Nanobody designs against the STAS domain-containing protein from Nitrospirota

The target is a STAS domain-containing protein from Nitrospirota, and the binder is a nanobody (VHH).

Target sequence: MLKITTETDPGRTRITLEGKLAGPWVNELARCWQAAAAQSPNSVQVNLASVTFIDEEGKALLMEMYRSGVELVANGCMNRCVIEKIIASVEERKR
Starting nanobody, numbered sequentially along the chain shown: QVQLQESGGGLVQAGESLRLSCAASGGTDSIEYMGWFRQAPGKEREFVASISLFTGRTYAMDFVKGRFTISRDNSKNTLYLQMNSLKPEDTAVYYCAARVEPGTFNSPDEYAYWGQGTQVTVSS

Everything below is computed, not measured: the structures are predictions, and each verdict on binding is derived from how the predicted interface scored.

1. The first candidate carried Tyr33Lys/Gly103Leu and ranked far lower than the starting design, which stayed the current lead. In that lead, Tyr33 in CDR1 hydrogen-bonded to the target's Glu64 and Ser68 and lay against Glu64, while the backbone of Gly103 in CDR3 hydrogen-bonded to the target's Ser68. With both replacements, no reliable placement of the binder was predicted. Lysine could in principle pair with Glu64, so charge does not explain the loss; the added bulk of leucine where glycine sat close to the target may have contributed.

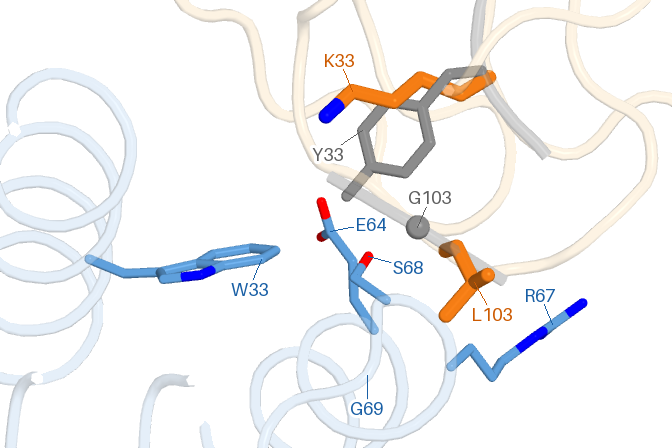
Gly103Leu and Tyr33Lys near target residues Trp33, Glu64, Arg67, Ser68 and Gly69, with the old side chains in gray, the new ones in orange and the target's in blue. Dashes in these pictures mark polar contacts in a single prediction; the discussion ignores those that don't recur across predictions.

2. Glu32Asp/Phe54Leu/Arg99Gln/Thr104Pro, made together in the starting design, outperformed it in silico, a plain gain, and became the current lead. Asp32 in CDR1 kept the salt bridge that Glu32 had made with the target's Arg67. In CDR2, Leu54 still lay against the target's Met63 and Glu64, but gave up Phe54's contact with Ala60. In CDR3, Arg99 had only grazed Arg67 and Ser68, and Thr104 only Ser68; their replacements made no lasting contact. Keeping a negative charge opposite Arg67 probably helped preserve the interface, but the contacts do not show where the gain came from, and the four changes cannot be separated.

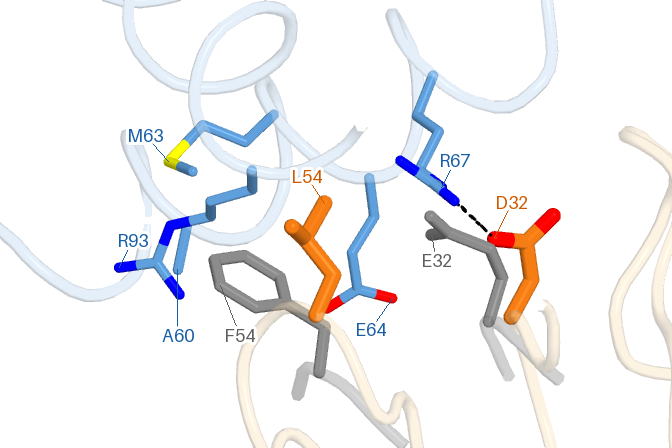
Phe54Leu and Glu32Asp, with target residues Ala60, Met63, Glu64, Arg67 and Arg93.

3. Tyr33Ile/Pro104Asp was predicted to be strongly deleterious against the current lead, which was kept. Tyr33 had been hydrogen-bonded to the target's Glu64 and resting on it; Pro104 had no lasting contact of its own. The changed binder was not placed with any confidence. One likely factor is that isoleucine's side chain is neither aromatic nor able to hydrogen-bond, so it cannot stand in for tyrosine beside Glu64. The share owed to Asp104 is unknown.

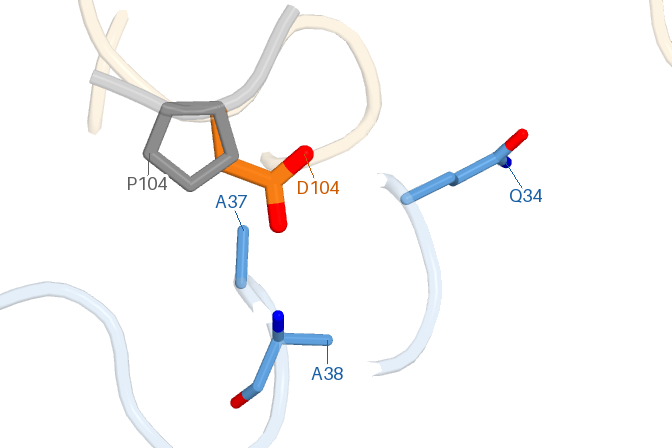
Pro104Asp, laid onto the earlier pose, with target residues Gln34, Ala37 and Ala38.

4. Next came Tyr33Asn/Leu54Glu/Pro102Glu/Gly103Trp, for which predicted affinity was far lower than for the current lead; the lead stood. Before the change, Tyr33 hydrogen-bonded to the target's Glu64, Leu54 lay on Met63 and Glu64, and Pro102 and Gly103 made slight contact with Arg67 and Ser68 respectively. None of this could be traced afterwards, since the predicted pose was unreliable. Glu54 would bring a negative charge to a spot beside the target's own Glu64, a plausible source of repulsion, though four changes at once leave the blame shared.

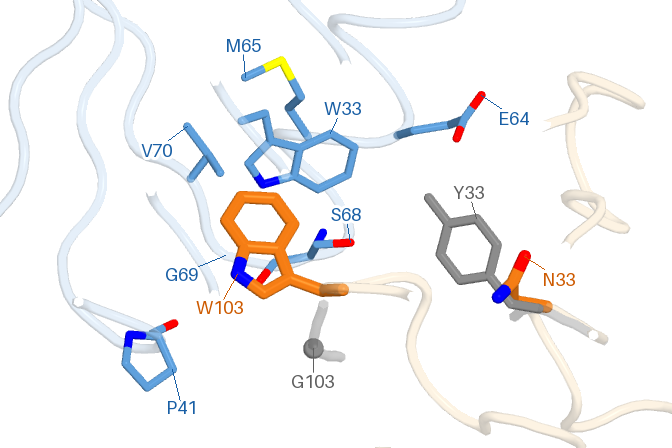
Gly103Trp and Tyr33Asn, laid onto the earlier pose, with target residues Trp33, Pro41, Glu64, Met65, Ser68, Gly69 and Val70.

5. Ser52Thr/Tyr59Asp, two CDR2 replacements, ranked far below the current lead and was not carried forward. Ser52 had rested against the target's Glu64, and Tyr59 had both touched and hydrogen-bonded to that same residue. The new binder had no dependable predicted position. Aspartate at 59 would face Glu64 with a like charge, which may be why the pair fared so badly; Ser52Thr is a gentler change, but was not tested alone.

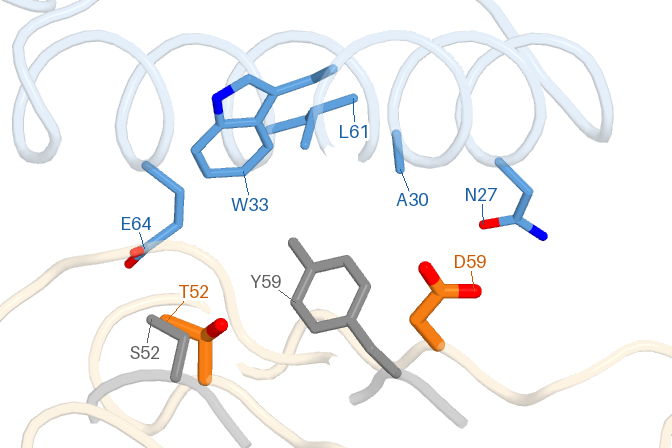
Tyr59Asp and Ser52Thr, with target residues Asn27, Ala30, Trp33, Leu61 and Glu64.

6. Tyr33Glu/Tyr59Asn/Gly103Tyr/Asn106Phe gave a large predicted loss, and the current lead remained in place. Both tyrosines had hydrogen-bonded to the target's Glu64 and lain against it. Gly103 had grazed Ser68, and Asn106 in CDR3 had no steady partner. Once replaced, they left the binder without a trustworthy pose. Glu33 would set negative against negative at Glu64, a probable contributor, but the effects of the four cannot be told apart.

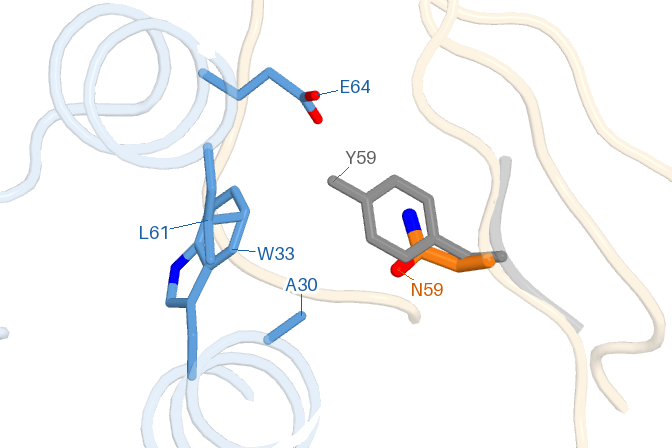
Tyr59Asn, laid onto the earlier pose, with target residues Ala30, Trp33, Leu61 and Glu64.

7. The candidate with Tyr33Arg/Arg57Val/Gly103Trp/Phe105Tyr underperformed the current lead in silico by a wide margin, so the lead did not change. In the lead, Arg57 in CDR2 hydrogen-bonded to the target's Asn27, and Phe105 in CDR3 lay on Trp33 and Gln34, alongside Tyr33's contacts with Glu64. The prediction offered no convincing pose to compare. Valine's side chain cannot hydrogen-bond, so the link to Asn27 would be lost, which is one reasonable part of the explanation among four changes.

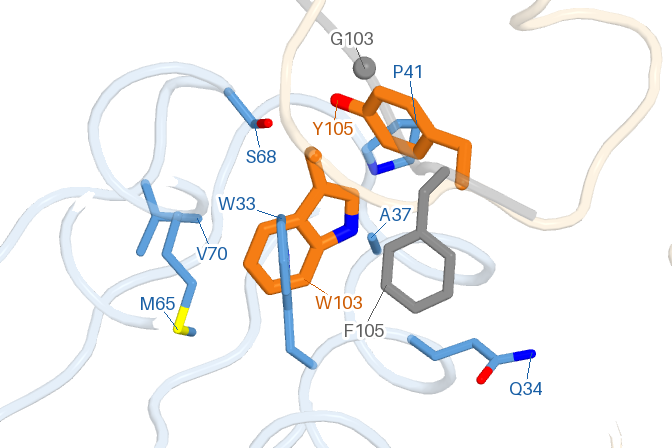
Gly103Trp and Phe105Tyr, laid onto the earlier pose, with target residues Trp33, Gln34, Ala37, Pro41, Met65, Ser68 and Val70.

8. Asp32Gln/Leu54Ile/Tyr59Trp/Pro104Gln was likewise tried on the current lead and ranked far lower, leaving it untouched. Asp32 had formed a salt bridge with the target's Arg67, Leu54 had covered Met63 and Glu64, and Tyr59 had hydrogen-bonded to Glu64. The replaced binder could not be placed confidently. Glutamine is uncharged and cannot make a salt bridge with Arg67, which probably hurt. Leu54Ile and Tyr59Trp are milder in character, yet nothing here clears them.

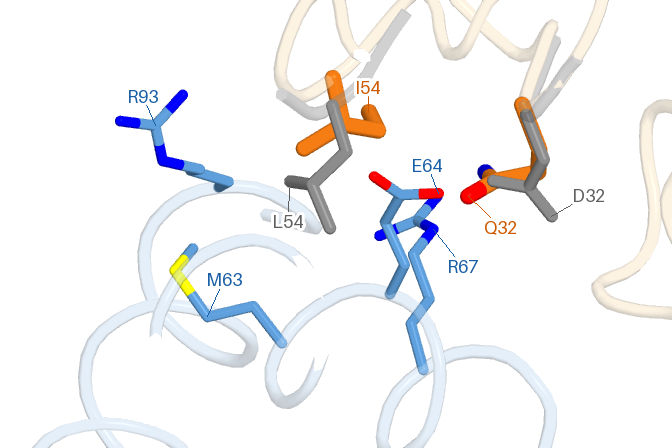
Leu54Ile and Asp32Gln, laid onto the earlier pose, with target residues Met63, Glu64, Arg67 and Arg93.

9. With Leu54Gln/Phe105Trp, the predicted affinity was far lower than the current lead's, and the lead was retained. This time the new contacts could be seen. Gln54 hydrogen-bonded to the target's Arg93 but no longer rested on Met63 and Glu64, while Trp105 kept Phe105's contacts with Trp33 and Gln34 and added Ala37. Exchanging greasy leucine for a polar side chain beside Met63 may have cost something, but the contacts do not account for so large a drop.

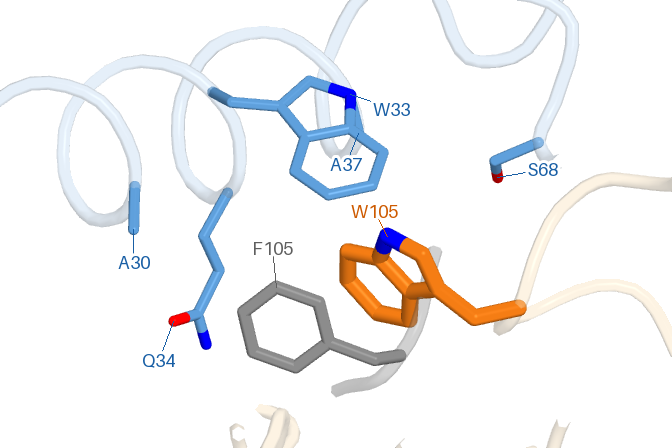
Phe105Trp, with target residues Ala30, Trp33, Gln34, Ala37 and Ser68.

10. Tyr33Phe/Ser52Pro was predicted to be strongly deleterious relative to the current lead, which carried on. Tyr33 had touched and hydrogen-bonded to the target's Glu64, and Ser52 had sat against the same residue. No firm pose emerged for the pair. Phenylalanine keeps the aromatic ring but lacks the hydroxyl, so it could not hydrogen-bond to Glu64 through its side chain; that may matter, although Ser52Pro came with it and could be equally responsible.

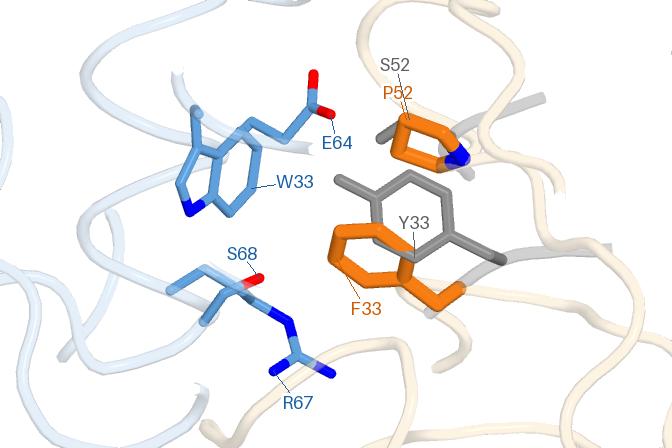
Tyr33Phe and Ser52Pro, with target residues Trp33, Glu64, Arg67 and Ser68.

11. Ser52His/Gly103Gln ranked far lower than the current lead and was dropped. Ser52 had rested on the target's Glu64, and Gly103 had skimmed Ser68. The modelled binder had no reliable position after the change. Both replacements put a larger side chain where a small one had been close to the target, so crowding is a fair guess, without showing which position mattered more.

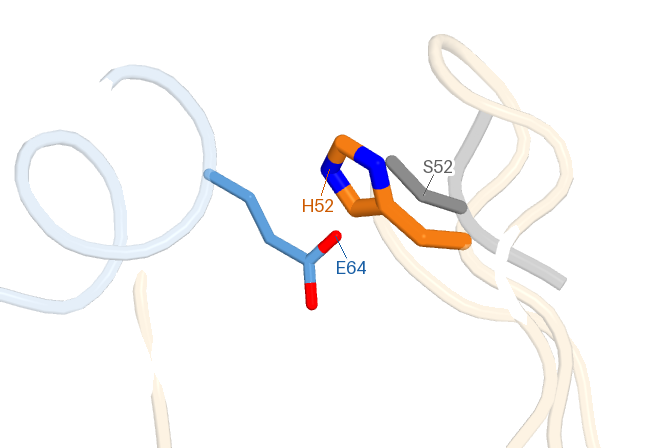
Ser52His, with target residue Glu64.

12. Two CDR3 replacements, Pro102Tyr/Phe105Leu, produced a large predicted loss against the current lead, and the lead was kept. Pro102 had only brushed the target's Arg67, whereas Phe105 had lain on Trp33 and Gln34. The resulting pose was too uncertain to read. Leucine lacks the aromatic ring that faced Trp33, a possible cost. An aromatic ring is evidently not enough by itself, however, since candidates with tyrosine or tryptophan at 105 also ranked far lower.

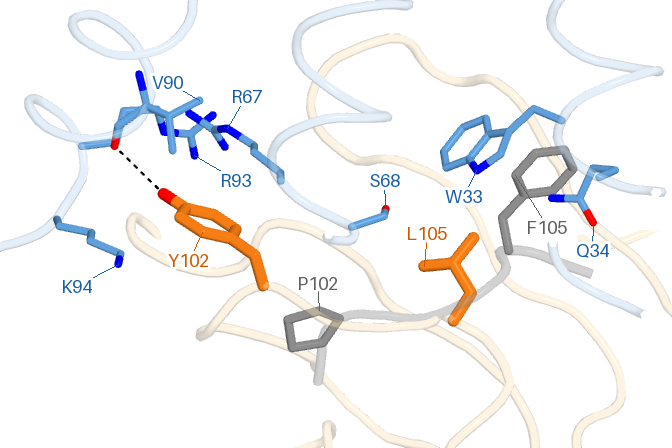
Pro102Tyr and Phe105Leu, with target residues Trp33, Gln34, Arg67, Ser68, Val90, Arg93 and Lys94.

13. Glu101Lys/Asn106Asp, also in CDR3, was predicted to be beneficial, ranking plainly higher than the current lead and replacing it. Neither original residue had a steady contact with the target. Lys101 still had none, while Asp106 came lightly against Gln34, and the backbone of neighboring Phe105 gained a hydrogen bond to that same Gln34. The extra polar contact may be part of the gain, but it does not tell the two replacements apart.

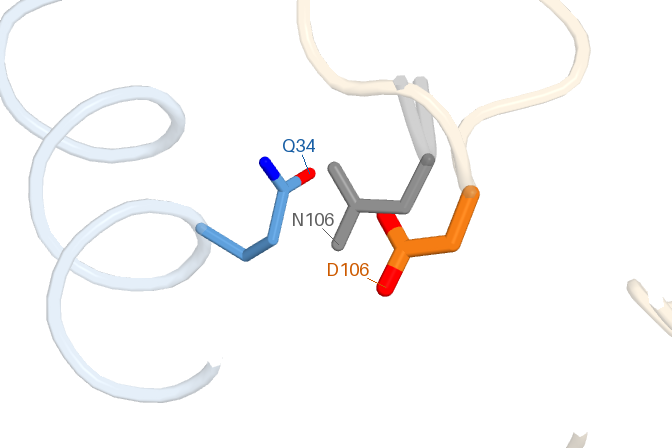
Asn106Asp, with target residue Gln34.

14. Asp32Glu/Tyr33Asn/Arg57Lys/Phe105Trp, built on the new lead, ranked far below it and was not adopted. In that lead, Asp32 paired with the target's Arg67, Tyr33 hydrogen-bonded to Glu64, and Phe105 covered Trp33 and Gln34. Arg57 hydrogen-bonded to Asn27, formed salt bridges with Glu57 and Glu64, and lay on Ala60, Leu61 and Glu64. The prediction lost its confident pose. Charge was conserved at 32 and 57, so the smaller, non-aromatic Asn33 is a more likely contributor, though not a proven one.

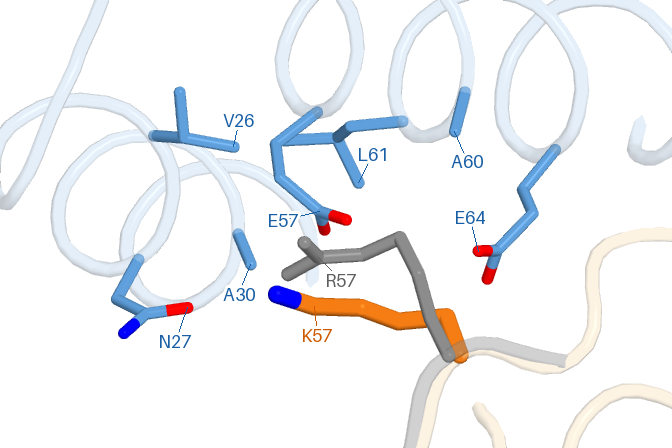
Arg57Lys, laid onto the earlier pose, with target residues Val26, Asn27, Ala30, Glu57, Ala60, Leu61 and Glu64.

15. Tyr59Val/Pro102Asn underperformed the current lead in silico by a large margin, and the lead held. Tyr59 had hydrogen-bonded to the target's Glu64 and rested on it; Val59 made no lasting contact. Asn102 kept Pro102's contact with Ser68 and added Arg67. Elsewhere, Arg57 lost its hydrogen bond to Asn27 and its salt bridge with Glu57, and Pro104 left Ala37. Valine's side chain cannot hydrogen-bond to Glu64, which probably weakened the modelled interface there.

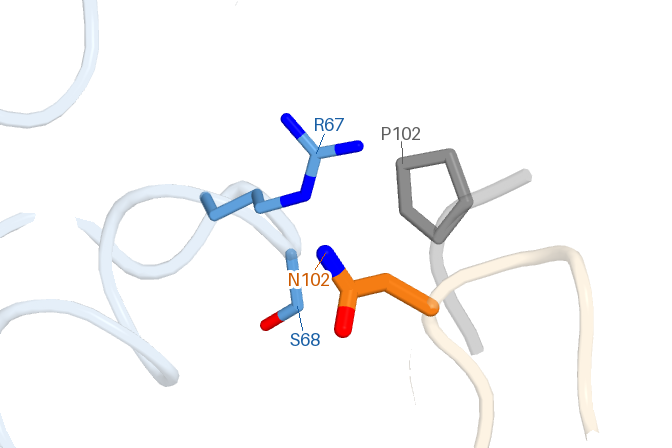
Pro102Asn, with target residues Arg67 and Ser68.

16. Pro102His/Pro104Ser gave a far lower predicted affinity than the current lead, which again stayed. The binder shifted on the target. Pro102 had touched Ser68 and Pro104 had touched Ala37; now His102 lay on Val90 and Ser104 just met Ser68. Tyr33 gained a hydrogen bond to Ser68, Leu54 a contact with Glu64 and Arg57 one with Ala30, but Leu54 lost its contacts with Arg67 and Arg93, including a backbone hydrogen bond to Arg93. Polar serine is perhaps a poorer match than proline for Ala37.

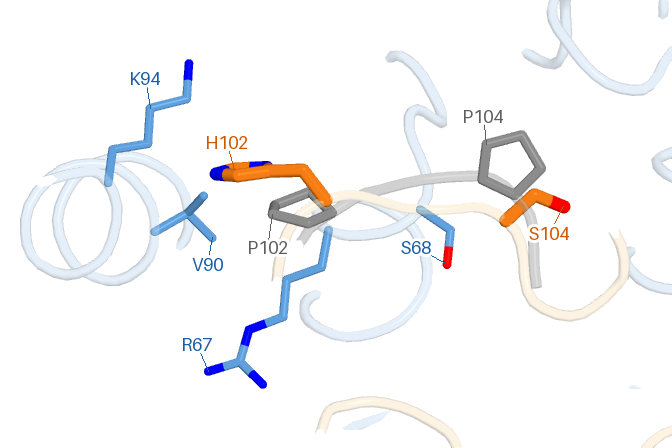
Pro102His and Pro104Ser, with the old binder laid onto the new pose and target residues Arg67, Ser68, Val90 and Lys94.

17. Glu110Tyr/Ala112Asp, late in CDR3, ranked plainly higher than the current lead and took its place. Neither original residue had touched the target steadily. Tyr110 now came lightly against Pro41, while Asp112 remained without contact. In addition, the binder's Lys65 no longer sat near the target's like-charged Arg31, and relief of that repulsion may have helped. These are thin grounds for the gain, and the two replacements were not separated.

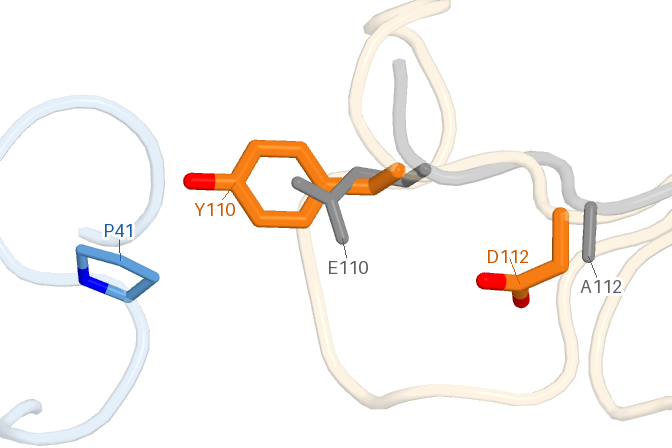
Glu110Tyr and Ala112Asp, with target residue Pro41.

This last candidate is the overall best, ranking far higher than the starting design in the predictions.

Final nanobody: QVQLQESGGGLVQAGESLRLSCAASGGTDSIDYMGWFRQAPGKEREFVASISLLTGRTYAMDFVKGRFTISRDNSKNTLYLQMNSLKPEDTAVYYCAAQVKPGPFDSPDYYDYWGQGTQVTVSS

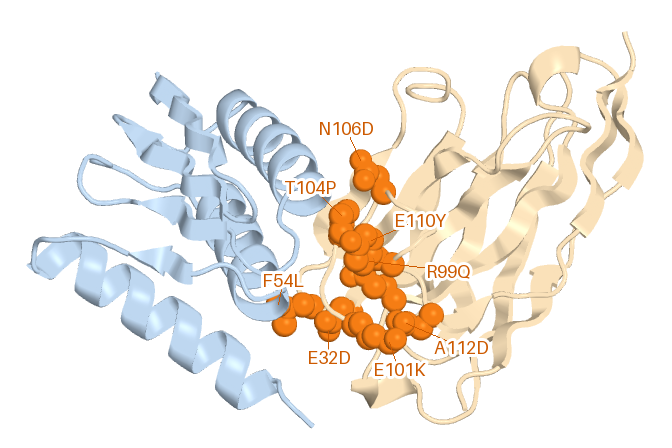
The whole final complex, with the target in pale blue, the binder in pale orange and the side chains that differ from the start as orange spheres.

What this target wants from a binder, as far as the predictions go, begins with its Glu64. Tyr33 and Tyr59 both hydrogen-bond to it and lie against it, and the predictions favor keeping both. Every candidate that replaced either one ranked far lower, whether the newcomer was charged, polar, greasy or aromatic, though always with other changes alongside. Ser52 and Thr55 also meet Glu64. Threonine, histidine and proline at 52 all came in losing combinations, while Thr55 was never varied.

Around this center, charge matters. An acidic residue at 32 suits the target's Arg67, and Arg57 suits Asn27, Glu57 and Glu64. Lysine at 57 appeared only in a losing group, so positive charge alone may not suffice. Position 54 favors leucine, near Met63, Arg67 and Arg93; glutamate, glutamine and even isoleucine accompanied losses.

In CDR3, Phe105 covers Trp33 and Gln34, and no substitute for it appeared in a winning candidate. Gly103 is best left small, since each larger side chain tried there came with a large predicted loss. Prolines at 102 and 104 are also favored, with Asp106 beside Gln34.

The things to avoid are negative charge facing Glu64, bulk at 103, and broad changes to residues already in contact. The predicted gains came mostly from positions with little or no steady contact, and why they helped remains partly unexplained.